User: The site on this target, an OmpH family outer membrane protein, features a phenylalanine set among the polar side chains of a helix. How does my nanobody meet it?

Target: MRTRLWLALFAAAPLLATGCARHHSQIAVVNVASLEQSWPKFQNYANQLQANFVAIRDSKLKPDEKRRQFAQLSQQSLRWQNEVSNDVRGAVQNIASQRNYQIVVTRQGVAFGGEDITDDVKAALKIPLTSPSPGSTK

Starting nanobody: QVQLVESGGGLVQAGGSLRLSCAASGIDDFYDPMAWYRQDPGKQRALVARIMLFGSIKYDDSVKGRFTISRDNAKNTVHLQMNSLKPEDTAVYYCNAYVIEEDSDYWGQGTQVTVSS

Predicted starting complex, target first:
Amino acid sequence: MRTRLWLALFAAAPLLATGCARHHSQIAVVNVASLEQSWPKFQNYANQLQANFVAIRDSKLKPDEKRRQFAQLSQQSLRWQNEVSNDVRGAVQNIASQRNYQIVVTRQGVAFGGEDITDDVKAALKIPLTSPSPGSTK
Amino acid sequence: QVQLVESGGGLVQAGGSLRLSCAASGIDDFYDPMAWYRQDPGKQRALVARIMLFGSIKYDDSVKGRFTISRDNAKNTVHLQMNSLKPEDTAVYYCNAYVIEEDSDYWGQGTQVTVSS
Repeated sequence: MRTRLWLALFAAAPLLATGCARHHSQIAVVNVASLEQSWPKFQNYANQLQANFVAIRDSKLKPDEKRRQFAQLSQQSLRWQNEVSNDVRGAVQNIASQRNYQIVVTRQGVAFGGEDITDDVKAALKIPLTSPSPGSTK
Repeated sequence: QVQLVESGGGLVQAGGSLRLSCAASGIDDFYDPMAWYRQDPGKQRALVARIMLFGSIKYDDSVKGRFTISRDNAKNTVHLQMNSLKPEDTAVYYCNAYVIEEDSDYWGQGTQVTVSS
């Protein structure tokens, strides 16, 4: 029954019209850019990688030593990317299990539809929410 | 010979989008950091976004959430997707590559981006 997350093709199938989703999307959407933008852990890793890159690039080390240092920096970058990806995947898996989503996709692949769980993922990972104030105090 | 050729600049209305592309030739490794810089009239070039080793990315705070840098390794091309453009994004945008093997920076000739109200 999913529709647009795949390309789609139309499944002529045996879609029994009565089998449509009831009230609740089986598809959730995560805005990964919004997570990265608000996530202090991710920002700290990006800042450290940038600072280390500049330090190596502007050093007086010989080219062979610069290449070795960049190789070490690349390994660190990969470890941090894996850690962040695992954090997000774990949070998404828990939310999908709790709410019975069949598929969770990134925002960039979706023209419309799906339930946006970005704030729920932020909460699970303890990422600050940047949403506007609710507008009600009392 | 390392050469960088930018394309995709132009005139666009505020709120619009542009996609800049930078085709690199003469670079053997996909690991070399590549970046987009901007230059405002009368000012020094400033970093907009850098894609580093293994795809790690740094953005200037002013473009986070609006711009996306990406690399197409098959075509040895770097892109800057610029969304929600504002008049203050008007500048000449330059592609940069740091070629680790040569310990050298290379620059493109620049592409003008103009955002009208």

Reply: That residue is target F53, and the binder surrounds it with P33 from CDR1, R50 and M52 from CDR2, and Y98 from CDR3. CDR2 also hydrogen-bonds to target N47, Q50, S77 and Q81, while CDR3 rests against target F70 and forms salt bridges with K66 and R67. All structures and outcomes here are computed predictions, and none is confirmed by experiment.

User: Call the best design at each step the parent. What does F54G+E101Q do?

Reply: It is predicted to bind better and becomes the parent. In CDR2, F54 lies against target S74 and makes a backbone hydrogen bond to Q81, whereas glycine only grazes S77, L78 and Q81. In CDR3, neutral Q101 gives up the salt bridge to target R67. Elsewhere, binder M52 gains target A46, and binder Y59 and F67 reach target Q37. Removing the ring may let CDR2 settle differently, but neither substitution can be credited alone.

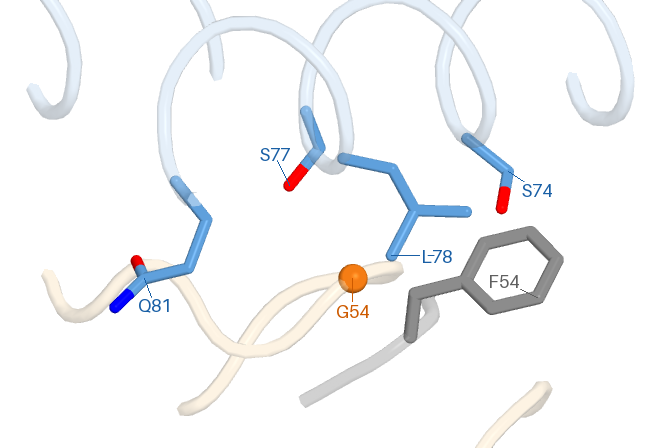
F54G beside target S74, S77, L78 and Q81, with the old side chain in gray, the new residue in orange and the target in blue. In every panel, a dashed line is a polar contact in that particular model; the text goes by what most predictions agree on, which may be fewer bonds.

User: What about Y98M in CDR3?

Reply: This variant is predicted to bind far worse, so the parent stays. The tyrosine spans target F53, R57 and F70, and with methionine the binder has no reliable placement. A flexible chain may be a poor replacement for a broad ring against those phenylalanines, at least in this parent.

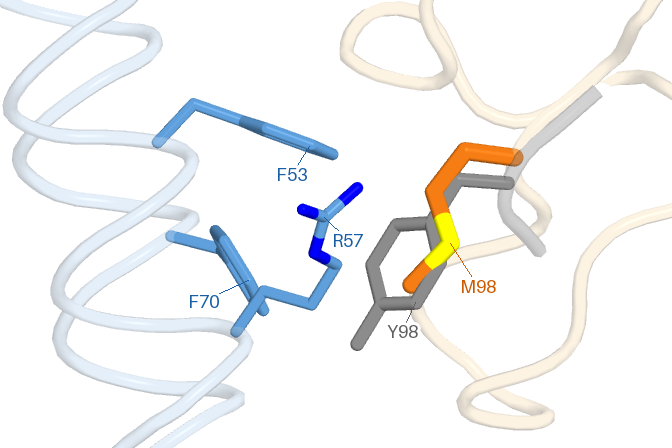
Y98M with target F53, R57 and F70.

User: And R50Y+G55K, both in CDR2?

Reply: The pair is predicted to bind far worse and is dropped. Binder R50 hydrogen-bonds to target Q50 and leans on F53, despite the nearby positive charge of target R57. Binder G55 just brushes target S77 and Q81. The variant has no dependable pose, so lost arginine contacts and crowding by lysine both remain possible causes.

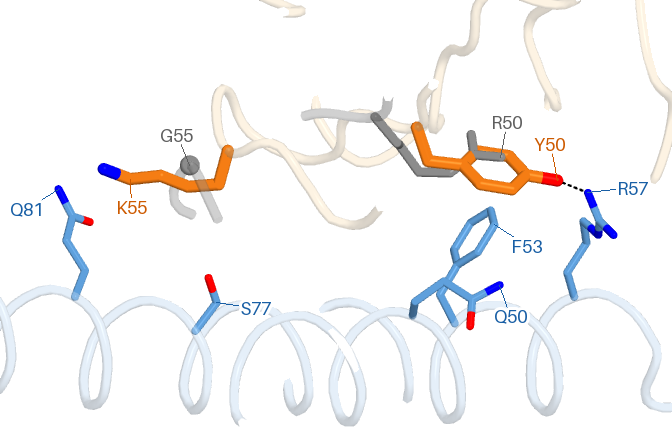
R50Y+G55K among target Q50, F53, R57, S77 and Q81.

User: How does Y59F+I100V fare?

Reply: It is predicted to bind worse, and the parent stands. Without its hydroxyl, CDR2 residue 59 no longer holds target Q37. The shorter V100 in CDR3 keeps target F70 and adds R67. The binder shifts, however, losing the framework backbone bonds from G65 and F67 to target Q37, along with the contact between M52 and target A46. Either substitution could drive that movement.

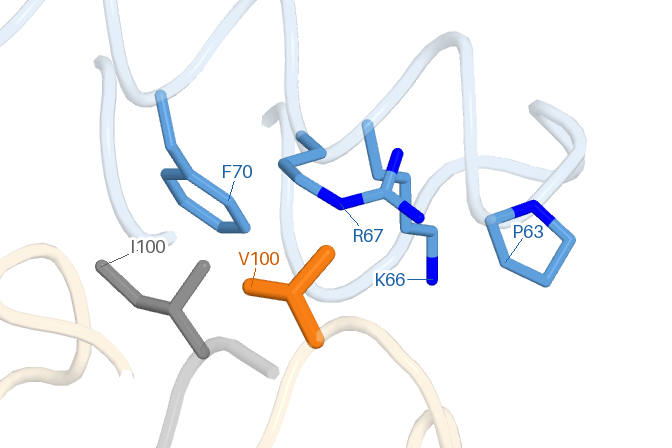
I100V near target P63, K66, R67 and F70.

User: What happens with L53P in CDR2?

Reply: With proline the design is predicted to bind better, making it the new parent. Leucine touches target S74 and bonds through its backbone to S77. Proline nestles against target F53, L73 and S74, and neighboring binder G54 gains backbone hydrogen bonds to S74 and Q81. Proline restricts the backbone and may favor a loop shape that fits here, outweighing contacts lost at target A46 and Q37.

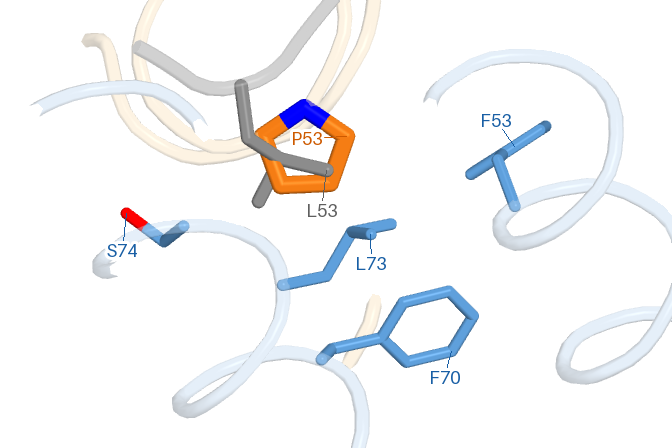
L53P with target F53, F70, L73 and S74.

User: Suppose the next step is R50K+Y98I.

Reply: That is predicted to bind far worse, and neither is kept. The parent's R50 and Y98 both flank target F53, and the variant cannot be placed with confidence. Lysine preserves the charge but lacks arginine's flat, hydrogen-bonding head, and isoleucine lacks the ring. Their separate effects are unknown.

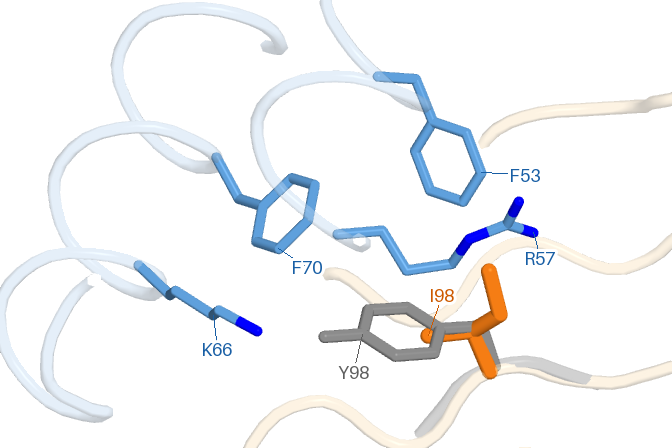
Y98I laid onto the parent's pose, with target F53, R57, K66 and F70.

User: What about R50T+M52Q?

Reply: It is predicted to bind far worse and is set aside. Short T50 scarcely reaches target Q50 and leaves F53. Q52 picks up a hydrogen bond to Q50 and contact with F53, but abandons methionine's packing on target L49. The pose moves, separating binder P53 from target S74 and breaking the bond from binder S56 to target S77. The glutamine apparently cannot make up for what the pair removes.

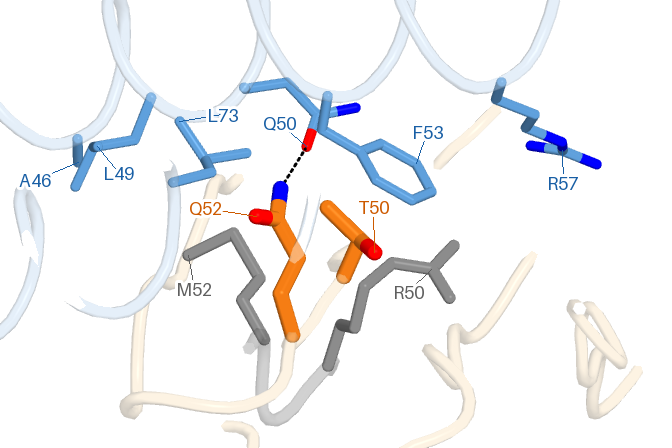
R50T+M52Q among target A46, L49, Q50, F53, R57 and L73.

User: And Y98F by itself?

Reply: This version is predicted to bind far worse, so tyrosine stays. Phenylalanine still meets target F53, R57 and F70, but the binder shifts. Its M52 gains target F53, while its P53 loses target F53 and S74 and its G54 loses the bond to S74. The missing hydroxyl has no modelled hydrogen bond to the target, so the local contacts do not explain the drop.

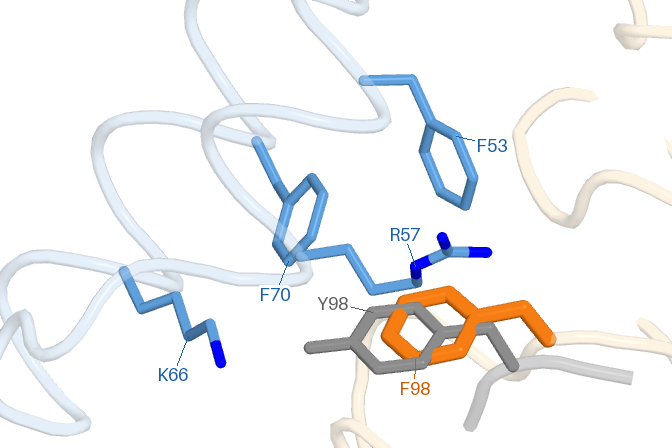
Y98F beside target F53, R57, K66 and F70.

User: What comes of P53T+S56Q in CDR2?

Reply: Together they are predicted to bind far worse and are discarded. T53 keeps target S74 and adds a backbone bond to S77, but lets go of target F53 and L73. Q56 trades serine's hydrogen bonds with S77 for contact with target F42 and L49, and binder G54 loses its bond to S74. A looser loop or a polar amide against hydrophobic residues could be responsible.

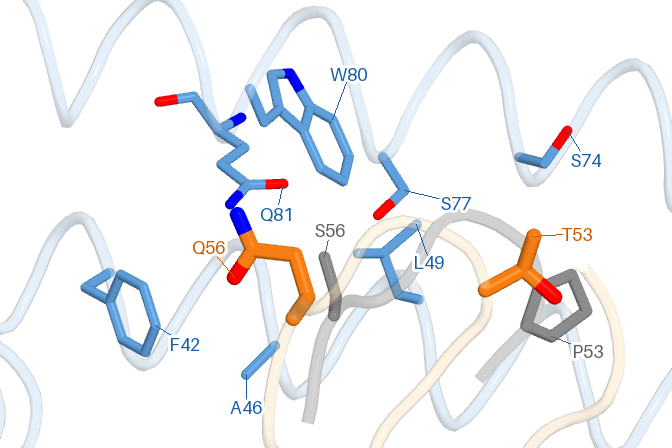
P53T+S56Q with target F42, A46, L49, S74, S77, W80 and Q81.

User: How about R50Y+D103E?

Reply: It is predicted to bind far worse, leaving the parent in place. In the parent, R50 engages target Q50 and F53, and CDR3's D103 forms a salt bridge with target K66. No trustworthy pose emerges for the variant. Glutamate keeps the charge, so suspicion falls on R50Y, although it is not isolated.

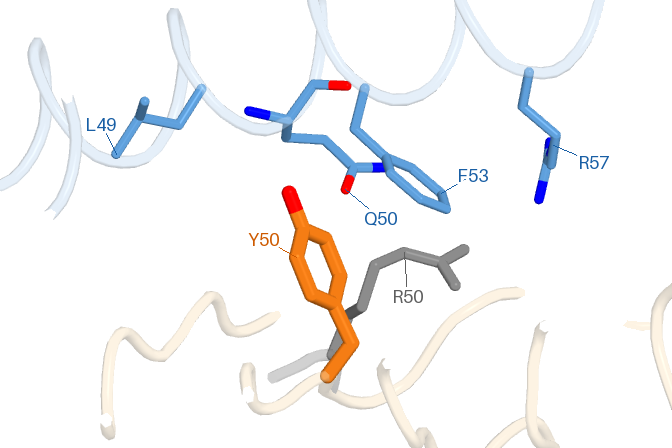
R50Y laid onto the parent's pose, with target L49, Q50, F53 and R57.

User: And P33R+Y98F?

Reply: This combination is predicted to bind far worse and is not carried forward. It alters CDR1 and CDR3 residues that both rest on target F53, and the binder's position becomes uncertain. Y98F alone already gives a large drop, so the step says little about arginine at 33.

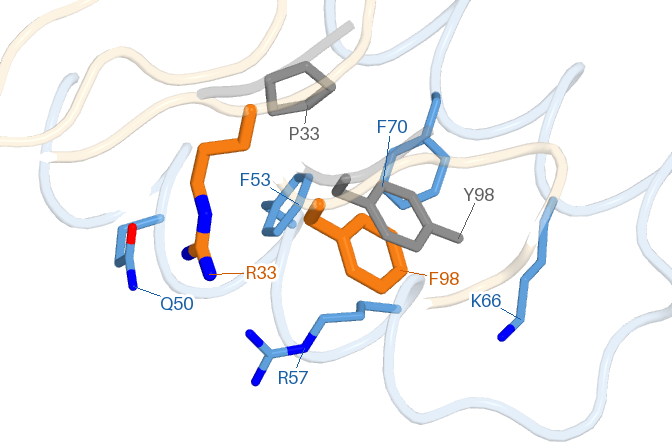
P33R+Y98F near target Q50, F53, R57, K66 and F70.

User: What does M52Y+S56I do in CDR2?

Reply: The result is predicted to bind better and takes over as parent. Y52 retains methionine's contacts with target L49 and Q50, adds F53, and hydrogen-bonds to both the side chain and backbone of Q50. I56 exchanges serine's bonds to target S77 for a largely hydrophobic patch of F42, Y45, A46, L49, W80 and Q81. Binder P53 leaves target F53 and gains a backbone bond to S77, while binder G54 loses its bonds to S74 and Q81. Burying more nonpolar surface plausibly pays for those losses, with the credit belonging to the pair.

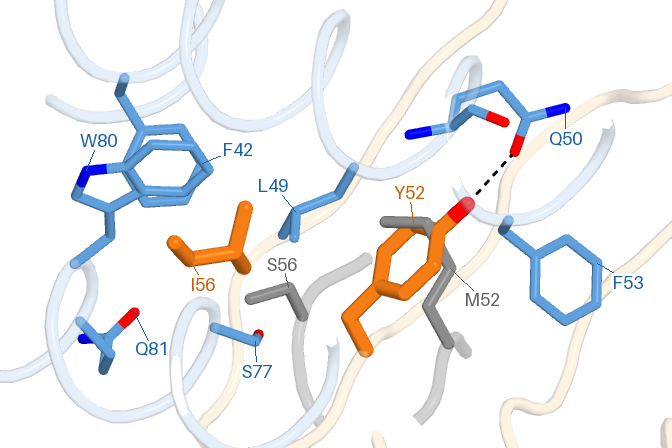
M52Y+S56I among target F42, L49, Q50, F53, S77, W80 and Q81.

User: Then Y52T+G54V?

Reply: That design is predicted to bind far worse, so the parent holds. It has no convincing placement. Threonine is probably too short to reproduce tyrosine's contacts with target L49, Q50 and F53. Valine adds bulk where glycine skims target L78 and Q81, and it may also strain the loop.

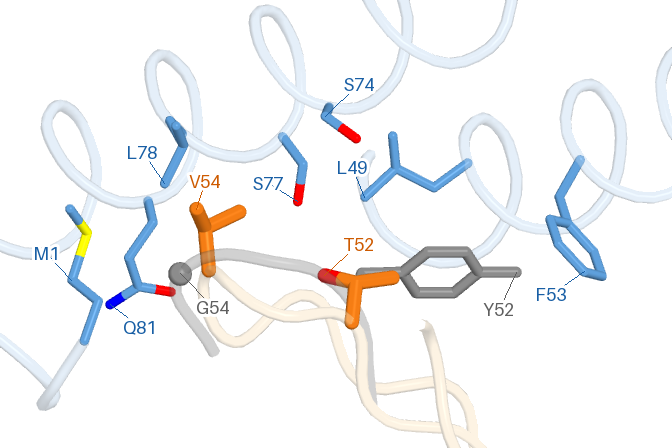
Y52T+G54V laid onto the parent's pose, with target residues including L49, F53, L78 and Q81.

User: What about P33V+Y98L?

Reply: It is predicted to bind about as well as the parent, which is retained. V33 touches target F53 as proline does, and L98 keeps target F53 and F70 but not R57. Binder Y52 gains target L73, while D103 loses its salt bridge to target K66. Position 98 can therefore do without a ring here, perhaps because the revised CDR2 carries more of the interface.

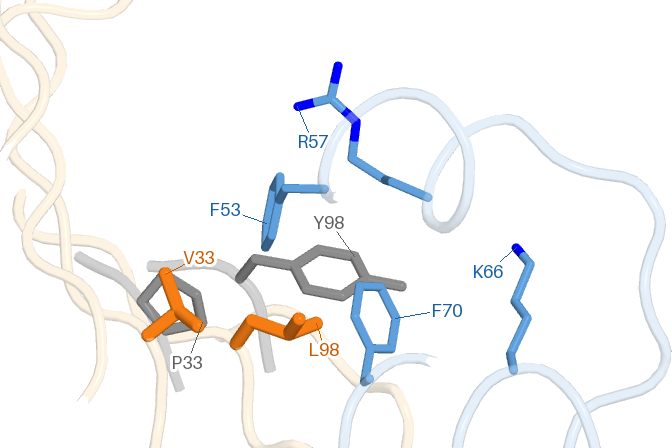
P33V+Y98L beside target F53, R57, K66 and F70.

User: And I57T in CDR2?

Reply: Predicted binding is essentially unchanged, and the parent keeps isoleucine. Either side chain makes only glancing contact with target E36, F42 and A46, which may be why added polarity matters little.

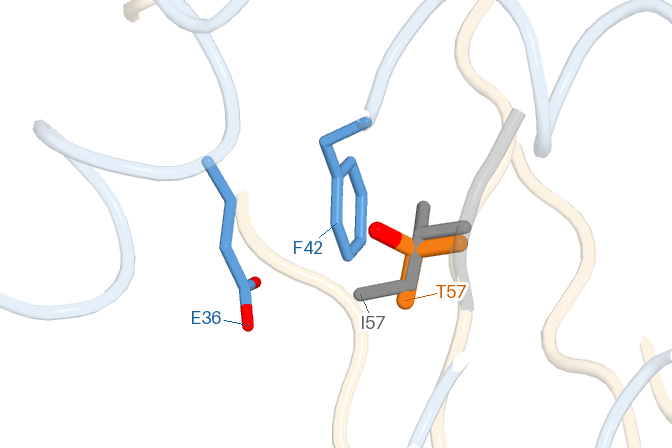
I57T near target E36 and F42.

User: How does P53V+Y98V turn out?

Reply: It is predicted to bind about equally well and is not adopted. V53 reproduces proline's contacts with target S74 and L78 and its backbone bond to S77. V98 reaches only target F53, giving up R57 and F70. New hydrogen bonds, from binder D32 to target S74 and from binder Y52 to the backbone of target L49, may compensate.

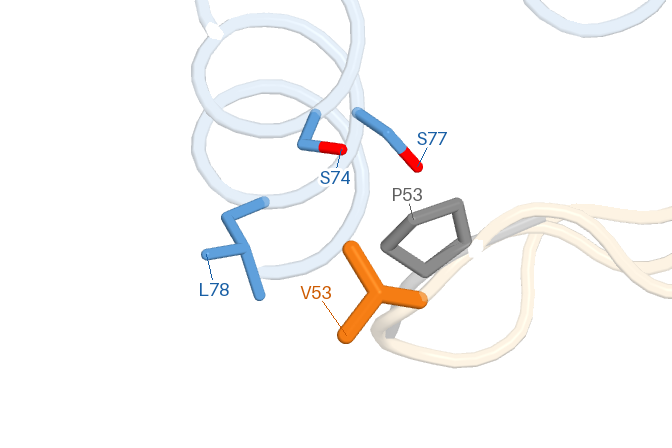
P53V with target S74, S77 and L78.

User: What does Y59Q change?

Reply: The design is predicted to bind much the same, so Y59 remains. Glutamine has no lasting hold on target Q37, but binder P53, I56 and I57 add contacts with target S77, Q81 and F42, respectively. The tyrosine's contact seems dispensable in this parent.

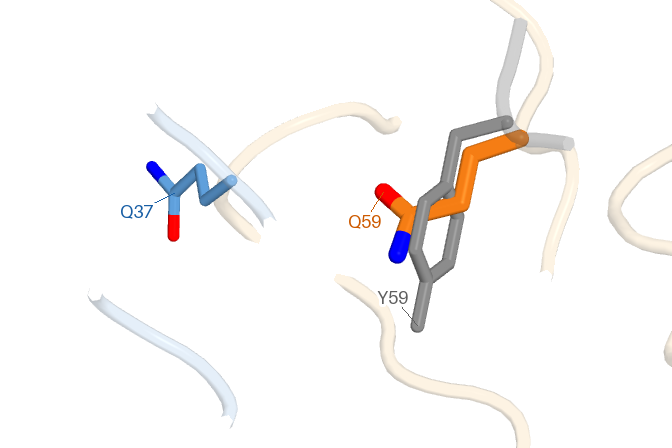
Y59Q beside target Q37.

User: And I56E?

Reply: With glutamate the nanobody is predicted to bind far worse, and isoleucine stays. E56 touches target L49 and hydrogen-bonds to Q81, but loses F42, Y45, A46 and W80. As the binder moves, R50 loses its bond to target Q50, Y52 its bond to that residue's backbone, and P53 its contact with target S74, though Y98 gains a bond to target K66. This lone substitution suggests that the hydrophobic patch accommodates a negative charge poorly.

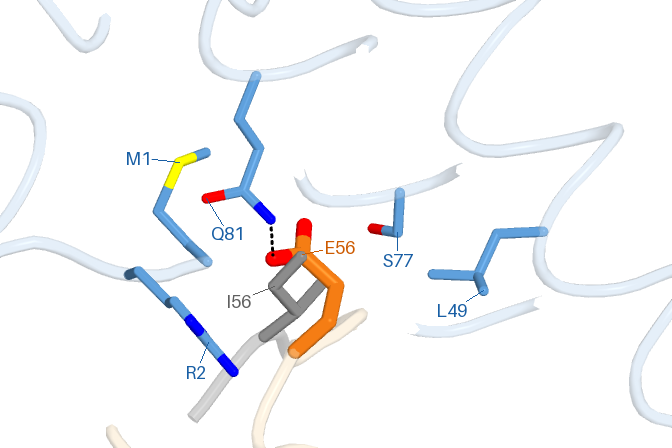
I56E with the parent laid onto the new pose, near target residues including L49, S77 and Q81.

User: Which design is best overall?

Reply: The one carrying M52Y+L53P+F54G+S56I+E101Q. It is predicted to bind far better than the starting nanobody, and its interface is modelled with confidence.

Final nanobody: QVQLVESGGGLVQAGGSLRLSCAASGIDDFYDPMAWYRQDPGKQRALVARIYPGGIIKYDDSVKGRFTISRDNAKNTVHLQMNSLKPEDTAVYYCNAYVIQEDSDYWGQGTQVTVSS

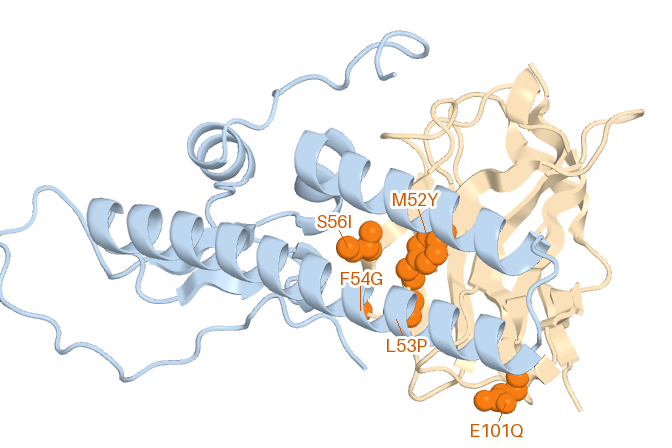
The whole final complex, with the target in pale blue, the binder in pale orange and side chains that differ from the start as orange spheres.

User: So what does this target want from a binder?

Reply: The predictions favor an interface centered on CDR2. That means a hydrophobic side chain at 56 for the patch around target F42, L49 and W80, together with a tyrosine at 52 that both packs and hydrogen-bonds around target Q50 and F53. They favor proline at binder 53, with valine tolerated in one pairing, and glycine beside it. Binder R50 looks worth keeping, since every variant replacing it is predicted to bind far worse, though each has a second substitution.

Binder positions 33, 98 and 100 supply nonpolar cover for target F53 and F70. Tyrosine is the safest choice at 98, with leucine or valine tolerated in paired substitutions once Y52 and I56 are present. Binder 57 and 59 accept the polar replacements tried, and the CDR3 salt bridges appear dispensable. The predictions disfavor a negative charge at 56, shrinking 52 while enlarging 54, and changes that pull CDR2 away from target Q50 and S74.